Mutating a nanobody against ribosomal silencing factor RsfS

The target was RsfS from Bacillota: MSSKSIEMAHKIANWIEEKKGQNIQILDISELSTLADYFVLASGSSNTQVQSIADFIEEKSAEYKFSLLRKEGYQTGQWILLDYSEVIVHIFQQEEREFYKLEHLWQDAKNIEYPQV

The starting nanobody, numbered sequentially rather than by an antibody scheme, was: EVQVVESGGGLVQPGGSLRLSCAASGFTFSDDSTIIGWYRQAPGNQHERVAIIYDNGKTVYPDSVKGRFTISRDNAKNTGYLQMNSLKSEDTAVYYCAALVWDGFIGLYWGQGTQVTVSS

Here is the predicted structure of the unmutated complex.
Amino acid sequence: MSSKSIEMAHKIANWIEEKKGQNIQILDISELSTLADYFVLASGSSNTQVQSIADFIEEKSAEYKFSLLRKEGYQTGQWILLDYSEVIVHIFQQEEREFYKLEHLWQDAKNIEYPQV
Amino acid sequence: EVQVVESGGGLVQPGGSLRLSCAASGFTFSDDSTIIGWYRQAPGNQHERVAIIYDNGKTVYPDSVKGRFTISRDNAKNTGYLQMNSLKSEDTAVYYCAALVWDGFIGLYWGQGTQVTVSS
Repeated sequence: MSSKSIEMAHKIANWIEEKKGQNIQILDISELSTLADYFVLASGSSNTQVQSIADFIEEKSAEYKFSLLRKEGYQTGQWILLDYSEVIVHIFQQEEREFYKLEHLWQDAKNIEYPQV
Repeated sequence: EVQVVESGGGLVQPGGSLRLSCAASGFTFSDDSTIIGWYRQAPGNQHERVAIIYDNGKTVYPDSVKGRFTISRDNAKNTGYLQMNSLKSEDTAVYYCAALVWDGFIGLYWGQGTQVTVSS
């Protein structure tokens, strides 16, 4: 577990908050999975807001030289995934049922308190 | 087509056993990229997770089924399993398999459910 990856997760959460994202959570999955150390989950009220949040994250992460490995789901804005290796960002349209199913799957993960910007 | 399909449900007497299967198609299970969970929903209730196996092999069960249910995964058959023993009437529900896959893409897939009915 790297202090750099938790710092990245916190920055991303703050950027989502700046764009008025909702239901923002950082999940520590490092003791449950080898896929990543953290998930950053959030929702937007519309597909367009979800896309806007993802765009902002990409812009800001590039300024901090975070390496985006993969982006999925952008075209629909229903569920956008941004893969930064040790941190995976999931942004859901508010009414997307997959958001709630994902939370149910990862119930054992620890929620991480994040600082306000 | 990428999906998971449950099977193995049915009518069983109290104290009996059933083995549910969660068969994947369009993707491959692996130890370090696949997480399988089993959920159930009885009429009038919310979904309850009854078992999960994380990609690192850790398993978790709620107290209501601990000691009676066992989750497992057979990657060679691309199938997850839920062994249910000592079944009780309160286990009656529709059982759903969920799989999260991290191999070439990230996907969360839910099956359509299989009915388990425990009654005399």

Nothing was tested at the bench; all structures and effects on binding were predicted by a model.

The first design combined D32S, G37R, Y54D and F105R. Binder Y54 had lain against target L32, W106 and D108, hydrogen bonding to D108 and the L105 backbone, while the other three only grazed the target. For binding, the set was predicted to be strongly detrimental. No reliable pose emerged, perhaps because an acid had replaced a ring on a largely hydrophobic patch.

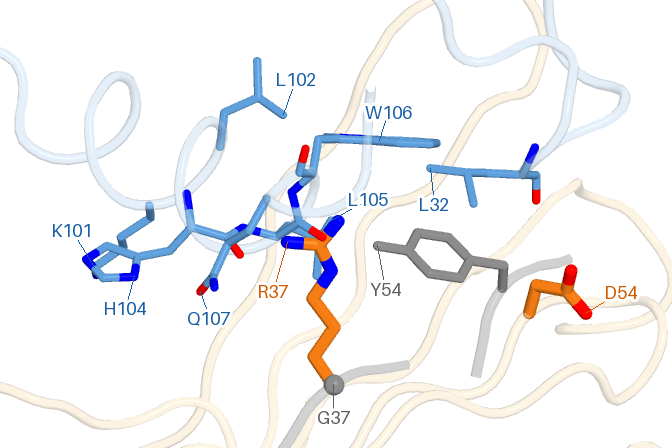
Y54D and G37R are overlaid on the earlier pose near target L32, L105 and W106, with old side chains gray, new ones orange and target residues blue. In every panel, a dashed line is a polar contact in that particular model; the text counts only contacts that most of the models share.

N56S and I106F changed an asparagine that touched target L32 and bonded to the E31 backbone, and an isoleucine resting on target L81. The pair rendered the binder more potent in the model and became the baseline. S56 bonded to the target's L32 backbone, while F106 reached target W79, L81, H90 and L102 and bonded through its backbone to E72. The broader ring plausibly helped, though neither mutation was tested alone.

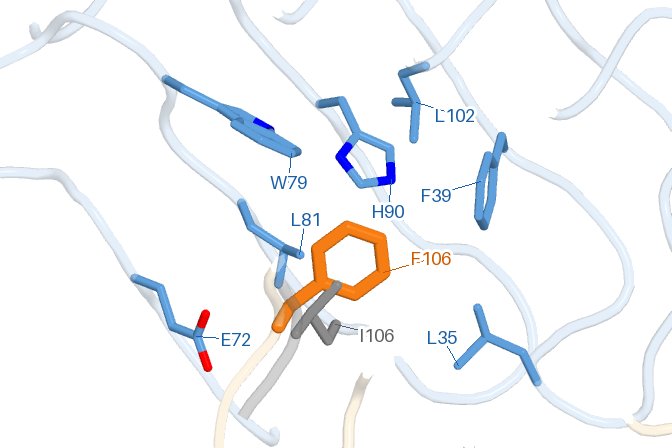
I106F is shown with target E72, W79, L81, H90 and L102.

L108D replaced a leucine that sat against target W79, K101 and L102. The change decreased predicted affinity. The binder adopted a different pose, with the aspartate against target T34, suggesting that the original, mostly nonpolar site disfavored a negative charge.

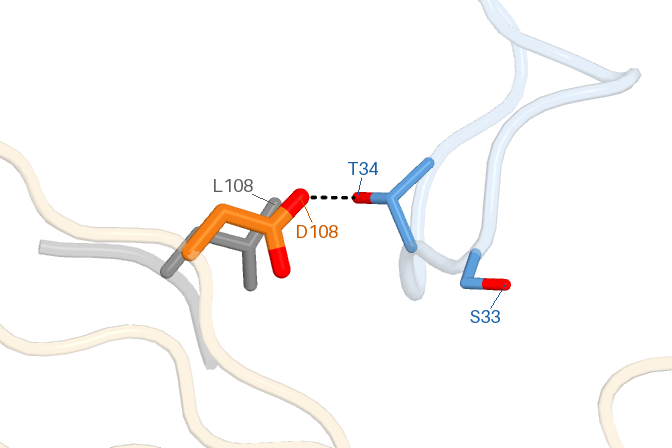
L108D is shown near target S33 and T34, with the old binder overlaid on the new pose.

L100F enlarged a CDR3 residue lying on target L105 and W106. It was computed to be beneficial for binding and was kept. The phenylalanine retained both partners and added target L35, F39 and L102, probably filling this hydrophobic surface more completely than leucine had.

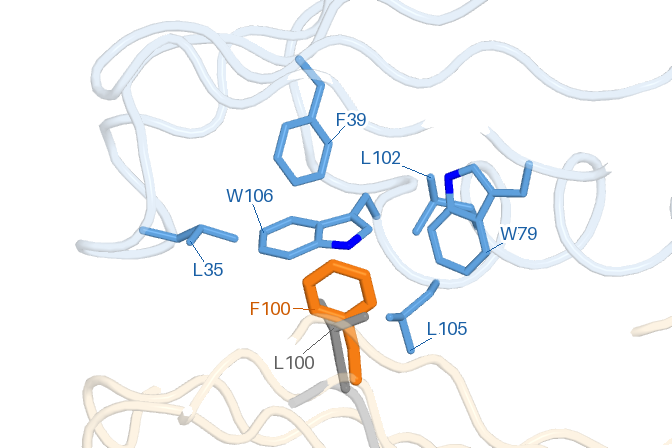
L100F is shown among target L35, F39, L102, L105 and W106.

Next came G37S, Y54N, D55E and F106Y. Binder G37 had no stable partner, Y54 covered target L32 and W106, D55 hydrogen bonded to target S33 and T34, and F106 spanned target L35, R70, E72, L81 and I88. The mutations rendered the binder far less potent in the prediction. It could not be placed reliably, and losing the ring at 54 or lengthening the acid at 55 were both plausible causes.

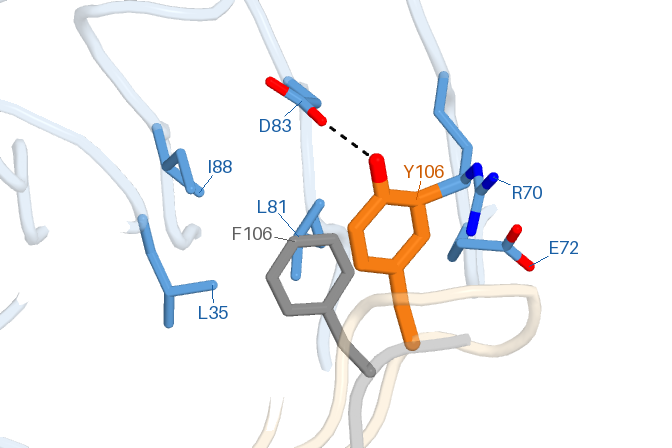
F106Y is shown with target L35, R70, E72, L81 and I88.

Y54L, V60F, F100A and G104R altered the two rings on target W106, a valine against target D108, and a glycine skimming target R70 and E72. Together they sharply decreased modelled affinity. No dependable pose remained, and I suspect alanine left much of the space around binder position 100 empty.

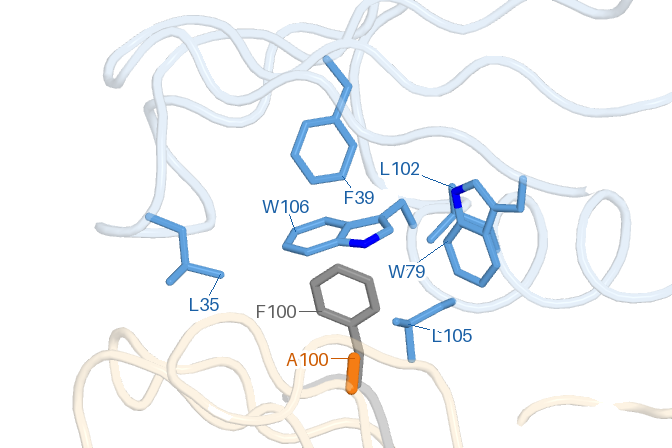
F100A is shown with target L35, F39, L102, L105 and W106.

Y54L, F100Y and L108I changed the same two rings and the leucine on target W79 and L102. The combination was predicted to be highly detrimental to binding. Without a trustworthy pose, I could only guess that leucine covered the patch at 54 poorly, or that the new hydroxyl at 100 was costly to bury.

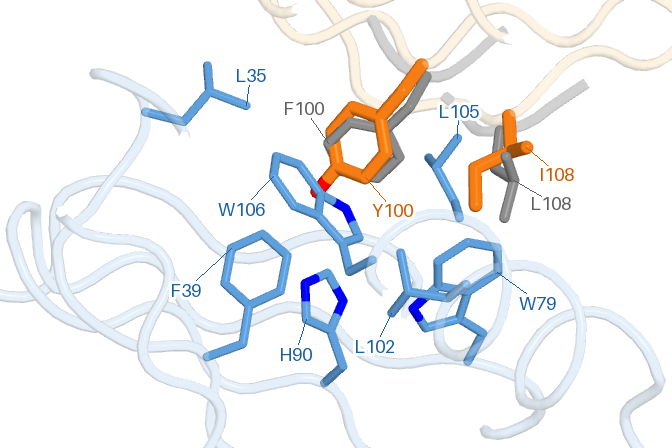
F100Y and L108I are shown with target F39, W79, L102, L105 and W106.

G37P, S56K and W102S replaced a glycine without lasting contacts, a serine by then just brushing target L32, and a tryptophan on target L35. They left the binder less potent in the model. P37 reached target L105, K56 lay along target L32 to T34 and bonded to the S30 backbone, and S102 kept target L35 while its backbone bonded to R70. Binder Y39 and I52 lost target L105, however, which may have helped outweigh those gains.

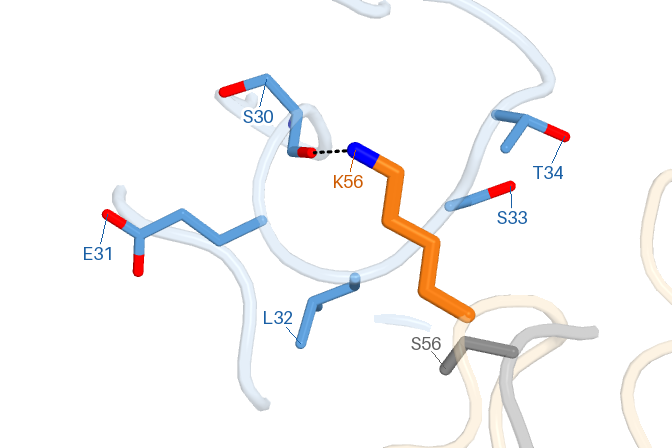
S56K is shown beside target residues S30 to T34.

G37A, I52L and D55M involved that same glycine, an isoleucine on target L105, and the aspartate bonded to target S33 and T34. Predicted affinity fell steeply. The pose shifted, A37 found no stable partner, and L52 scarcely reached target L105. M55 touched target S33 and L35 and made a main-chain bond to L32, but its side chain could not replace the aspartate's hydrogen bonds, a likely cost.

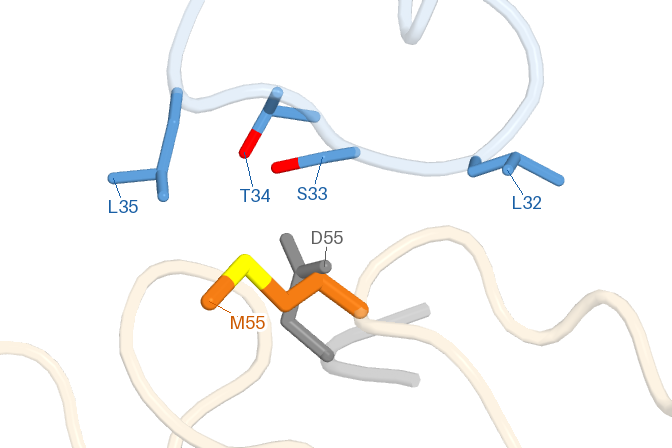
D55M is shown with target L32, S33, T34 and L35.

In T34D, Y54I, V60Y and F100A, binder T34 had no persistent contact, V60 touched target D108, and both rings lay on target W106. For binding, this design was computed to be very detrimental. It gave no credible pose, consistent with a need for those rings, although four simultaneous mutations obscured the cause.

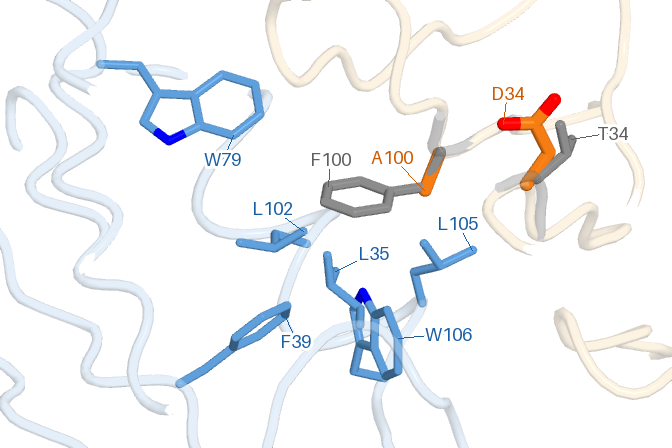
F100A and T34D are overlaid on the earlier pose near target L35, F39, L105 and W106.

W102F put a smaller ring in place of the tryptophan on target L35. It rendered the binder neither appreciably more nor less potent in the model and was not kept. F102 added target R70, L81 and I88 and a backbone bond to R70. Meanwhile binder F106 gave up target L35, R70 and its E72 bond for W79 and H90, so the rings apparently redistributed contacts with little net gain.

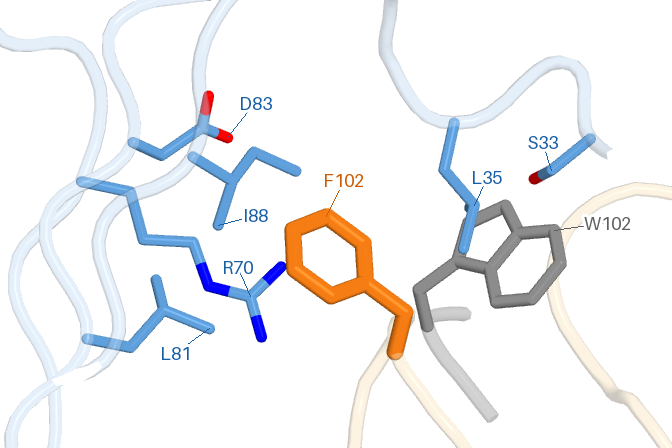
W102F is shown with target L35, R70, L81 and I88.

S33R lengthened a CDR1 residue with no regular target partner. The change decreased expected affinity. The arginine only grazed target L35, while binder F106 lost target L35 and R70 and binder Y39 lost target L105. Although binder W102 gained target I88, the arginine seemed to disturb more than it contributed.

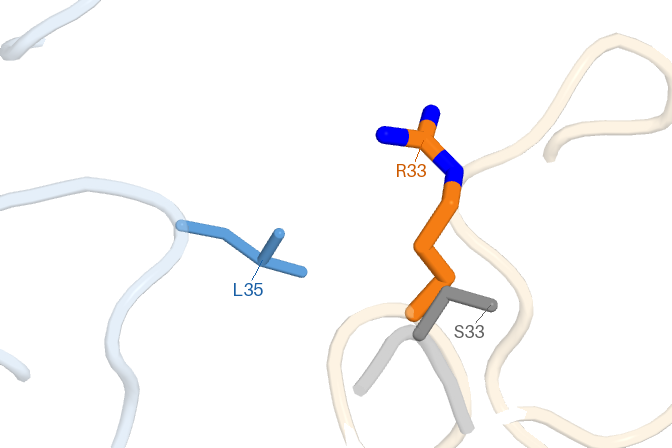
S33R is shown beside target L35.

S33R and W102F were then combined with Y54F and V60I. Binder S33 had been free and W102 on target L35, while Y54 covered target L32 and W106 and bonded to target D108, which V60 also touched. The set was predicted to benefit binding and became the baseline. F54 kept its packing without the hydrogen bond, I60 stayed on target D108, and F102 again reached target R70, L81 and I88. R33 met target L35, despite the nearby positive charge of target R70. Since neither S33R nor W102F had helped alone, the gain presumably came from the CDR2 mutations or from the combination.

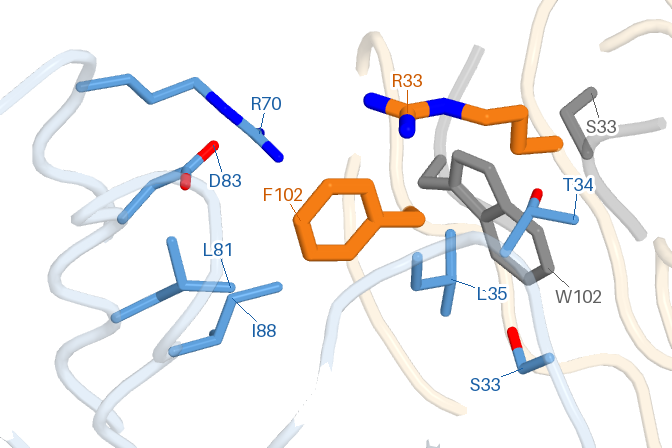
W102F and S33R are shown with target L35, R70, L81 and I88.

I35V and F106G trimmed an isoleucine on target W106 and removed the ring from target E72, W79 and L81. They made the modelled binder less potent. V35 kept its contact, but G106 hardly reached the target, so the missing ring was the likelier cause.

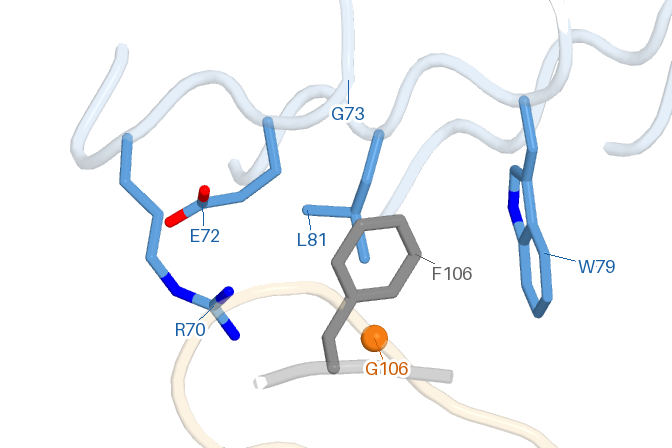
F106G is shown with target E72, W79 and L81.

F54E and F106Y changed the ring on target L32 and W106 and the ring on target E72, W79 and L81. Computed affinity decreased greatly. Y106 kept the same partners, whereas E54 turned to target S33 and T34, taking over hydrogen bonds from binder D55. That pointed to the glutamate, which both abandoned a hydrophobic patch and competed with its neighbor.

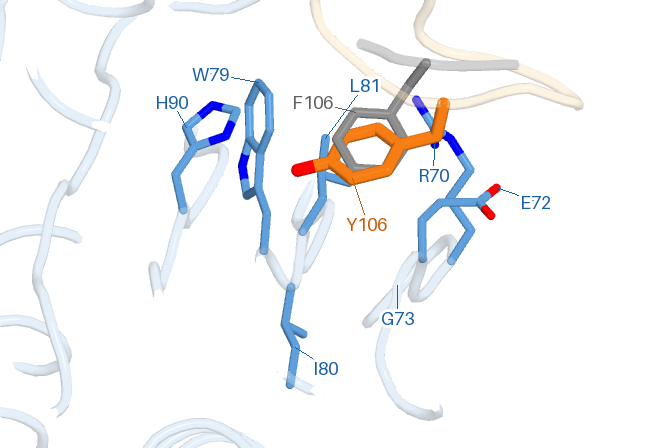
F106Y is shown with target E72, W79, L81 and H90.

R33V, S56T and L108N replaced the arginine on target L35, the serine bonded to the target's L32 backbone, and the leucine on target W79 and K101. For predicted binding they were beneficial, and all three were carried forward. V33 kept target L35 without placing a like charge near R70, and T56 kept its bond while adding packing on target L32 and S33. Either could have helped. N108 only skimmed target K101, and CDR3 rearranged, with binder F105 on target E72 and W79 and binder F106 on target L35, L105 and W106.

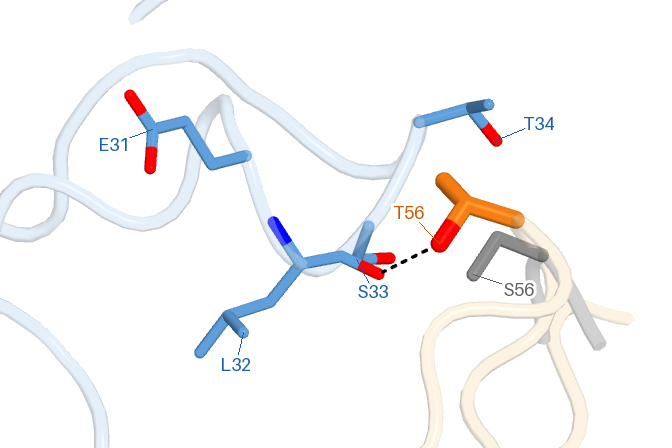
S56T is shown with target E31, L32, S33 and T34.

V33Q, F102L and F106M altered three residues converging on target L35, with F102 also on target L81 and F106 on target L105 and W106. They rendered the binder much less potent in the prediction. Q33 nearly lost target L35, L102 held only that residue, and M106 touched only target L81. The more polar or nonaromatic replacements probably covered this hydrophobic surface less well.

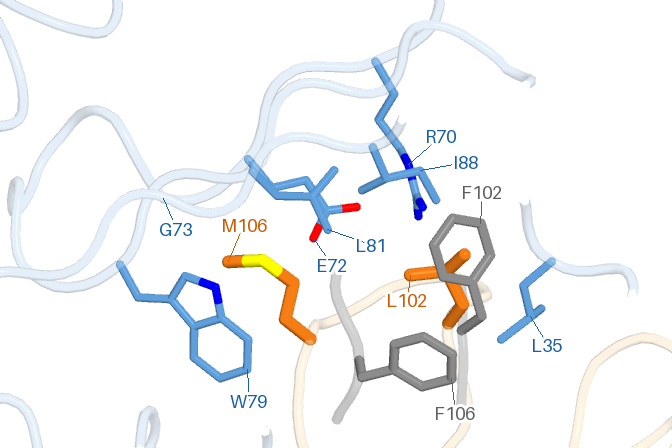
F106M and F102L are shown near target L35, W79, L81 and I88, with the old binder overlaid on the new pose.

T56I, G104I and N108Y changed the threonine bonded to the target's L32 backbone, a glycine grazing target R70, E72 and L81, and the asparagine near target K101. They greatly decreased predicted affinity. I56 kept its packing but lost the bond, I104 made little contact, and Y108 met target K101 and L105. Binder F105 came off target E72 and W79, so a disturbed CDR3 and the missing hydroxyl at 56 may both have mattered.

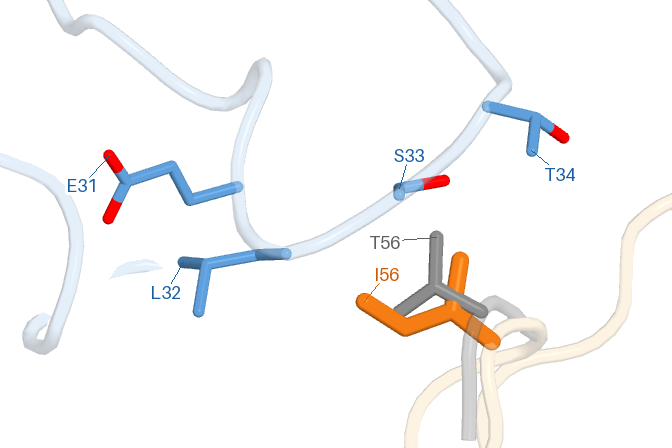
T56I is shown with target E31, L32, S33 and T34.

The best design was the one that introduced R33V, S56T and L108N. It differed from the start by S33V, Y54F, N56T, V60I, L100F, W102F, I106F and L108N, and was predicted to bind far better, with a confidently modelled interface.

Its sequence was: EVQVVESGGGLVQPGGSLRLSCAASGFTFSDDVTIIGWYRQAPGNQHERVAIIFDTGKTIYPDSVKGRFTISRDNAKNTGYLQMNSLKSEDTAVYYCAAFVFDGFFGNYWGQGTQVTVSS

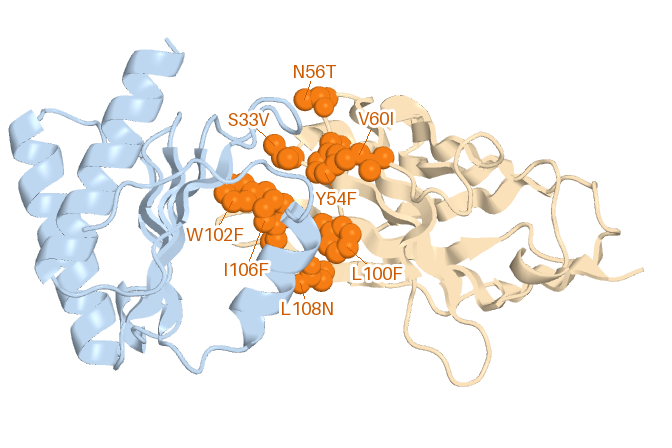
The final complex is shown with the target pale blue, the binder pale orange and side chains that differ from the start as orange spheres.

Overall, the predictions favored aromatic cover for the target's hydrophobic surface. In the binder's CDR3, F100 lay on target L105, F102 on L35 and L81, F105 on E72, W79 and L81, and F106 on L35, L105 and W106, although only L100F improved the design as a lone mutation. Binder V33 and I35 added aliphatic packing alongside. In CDR2, the predictions favored a ring at 54 against target L32 and W106, aspartate at 55 bonding to target S33 and T34, and a small hydroxyl residue at 56 for the target's L32 backbone. Target D108 was met by a salt bridge from binder R49 and packing from I60.

The predictions disfavored aspartate at binder position 108 and arginine introduced alone at 33. Designs that removed the ring at 54, 100, 102 or 106, or replaced D55 or G37, also fared worse, though those mutations always came with others and their individual costs remained uncertain.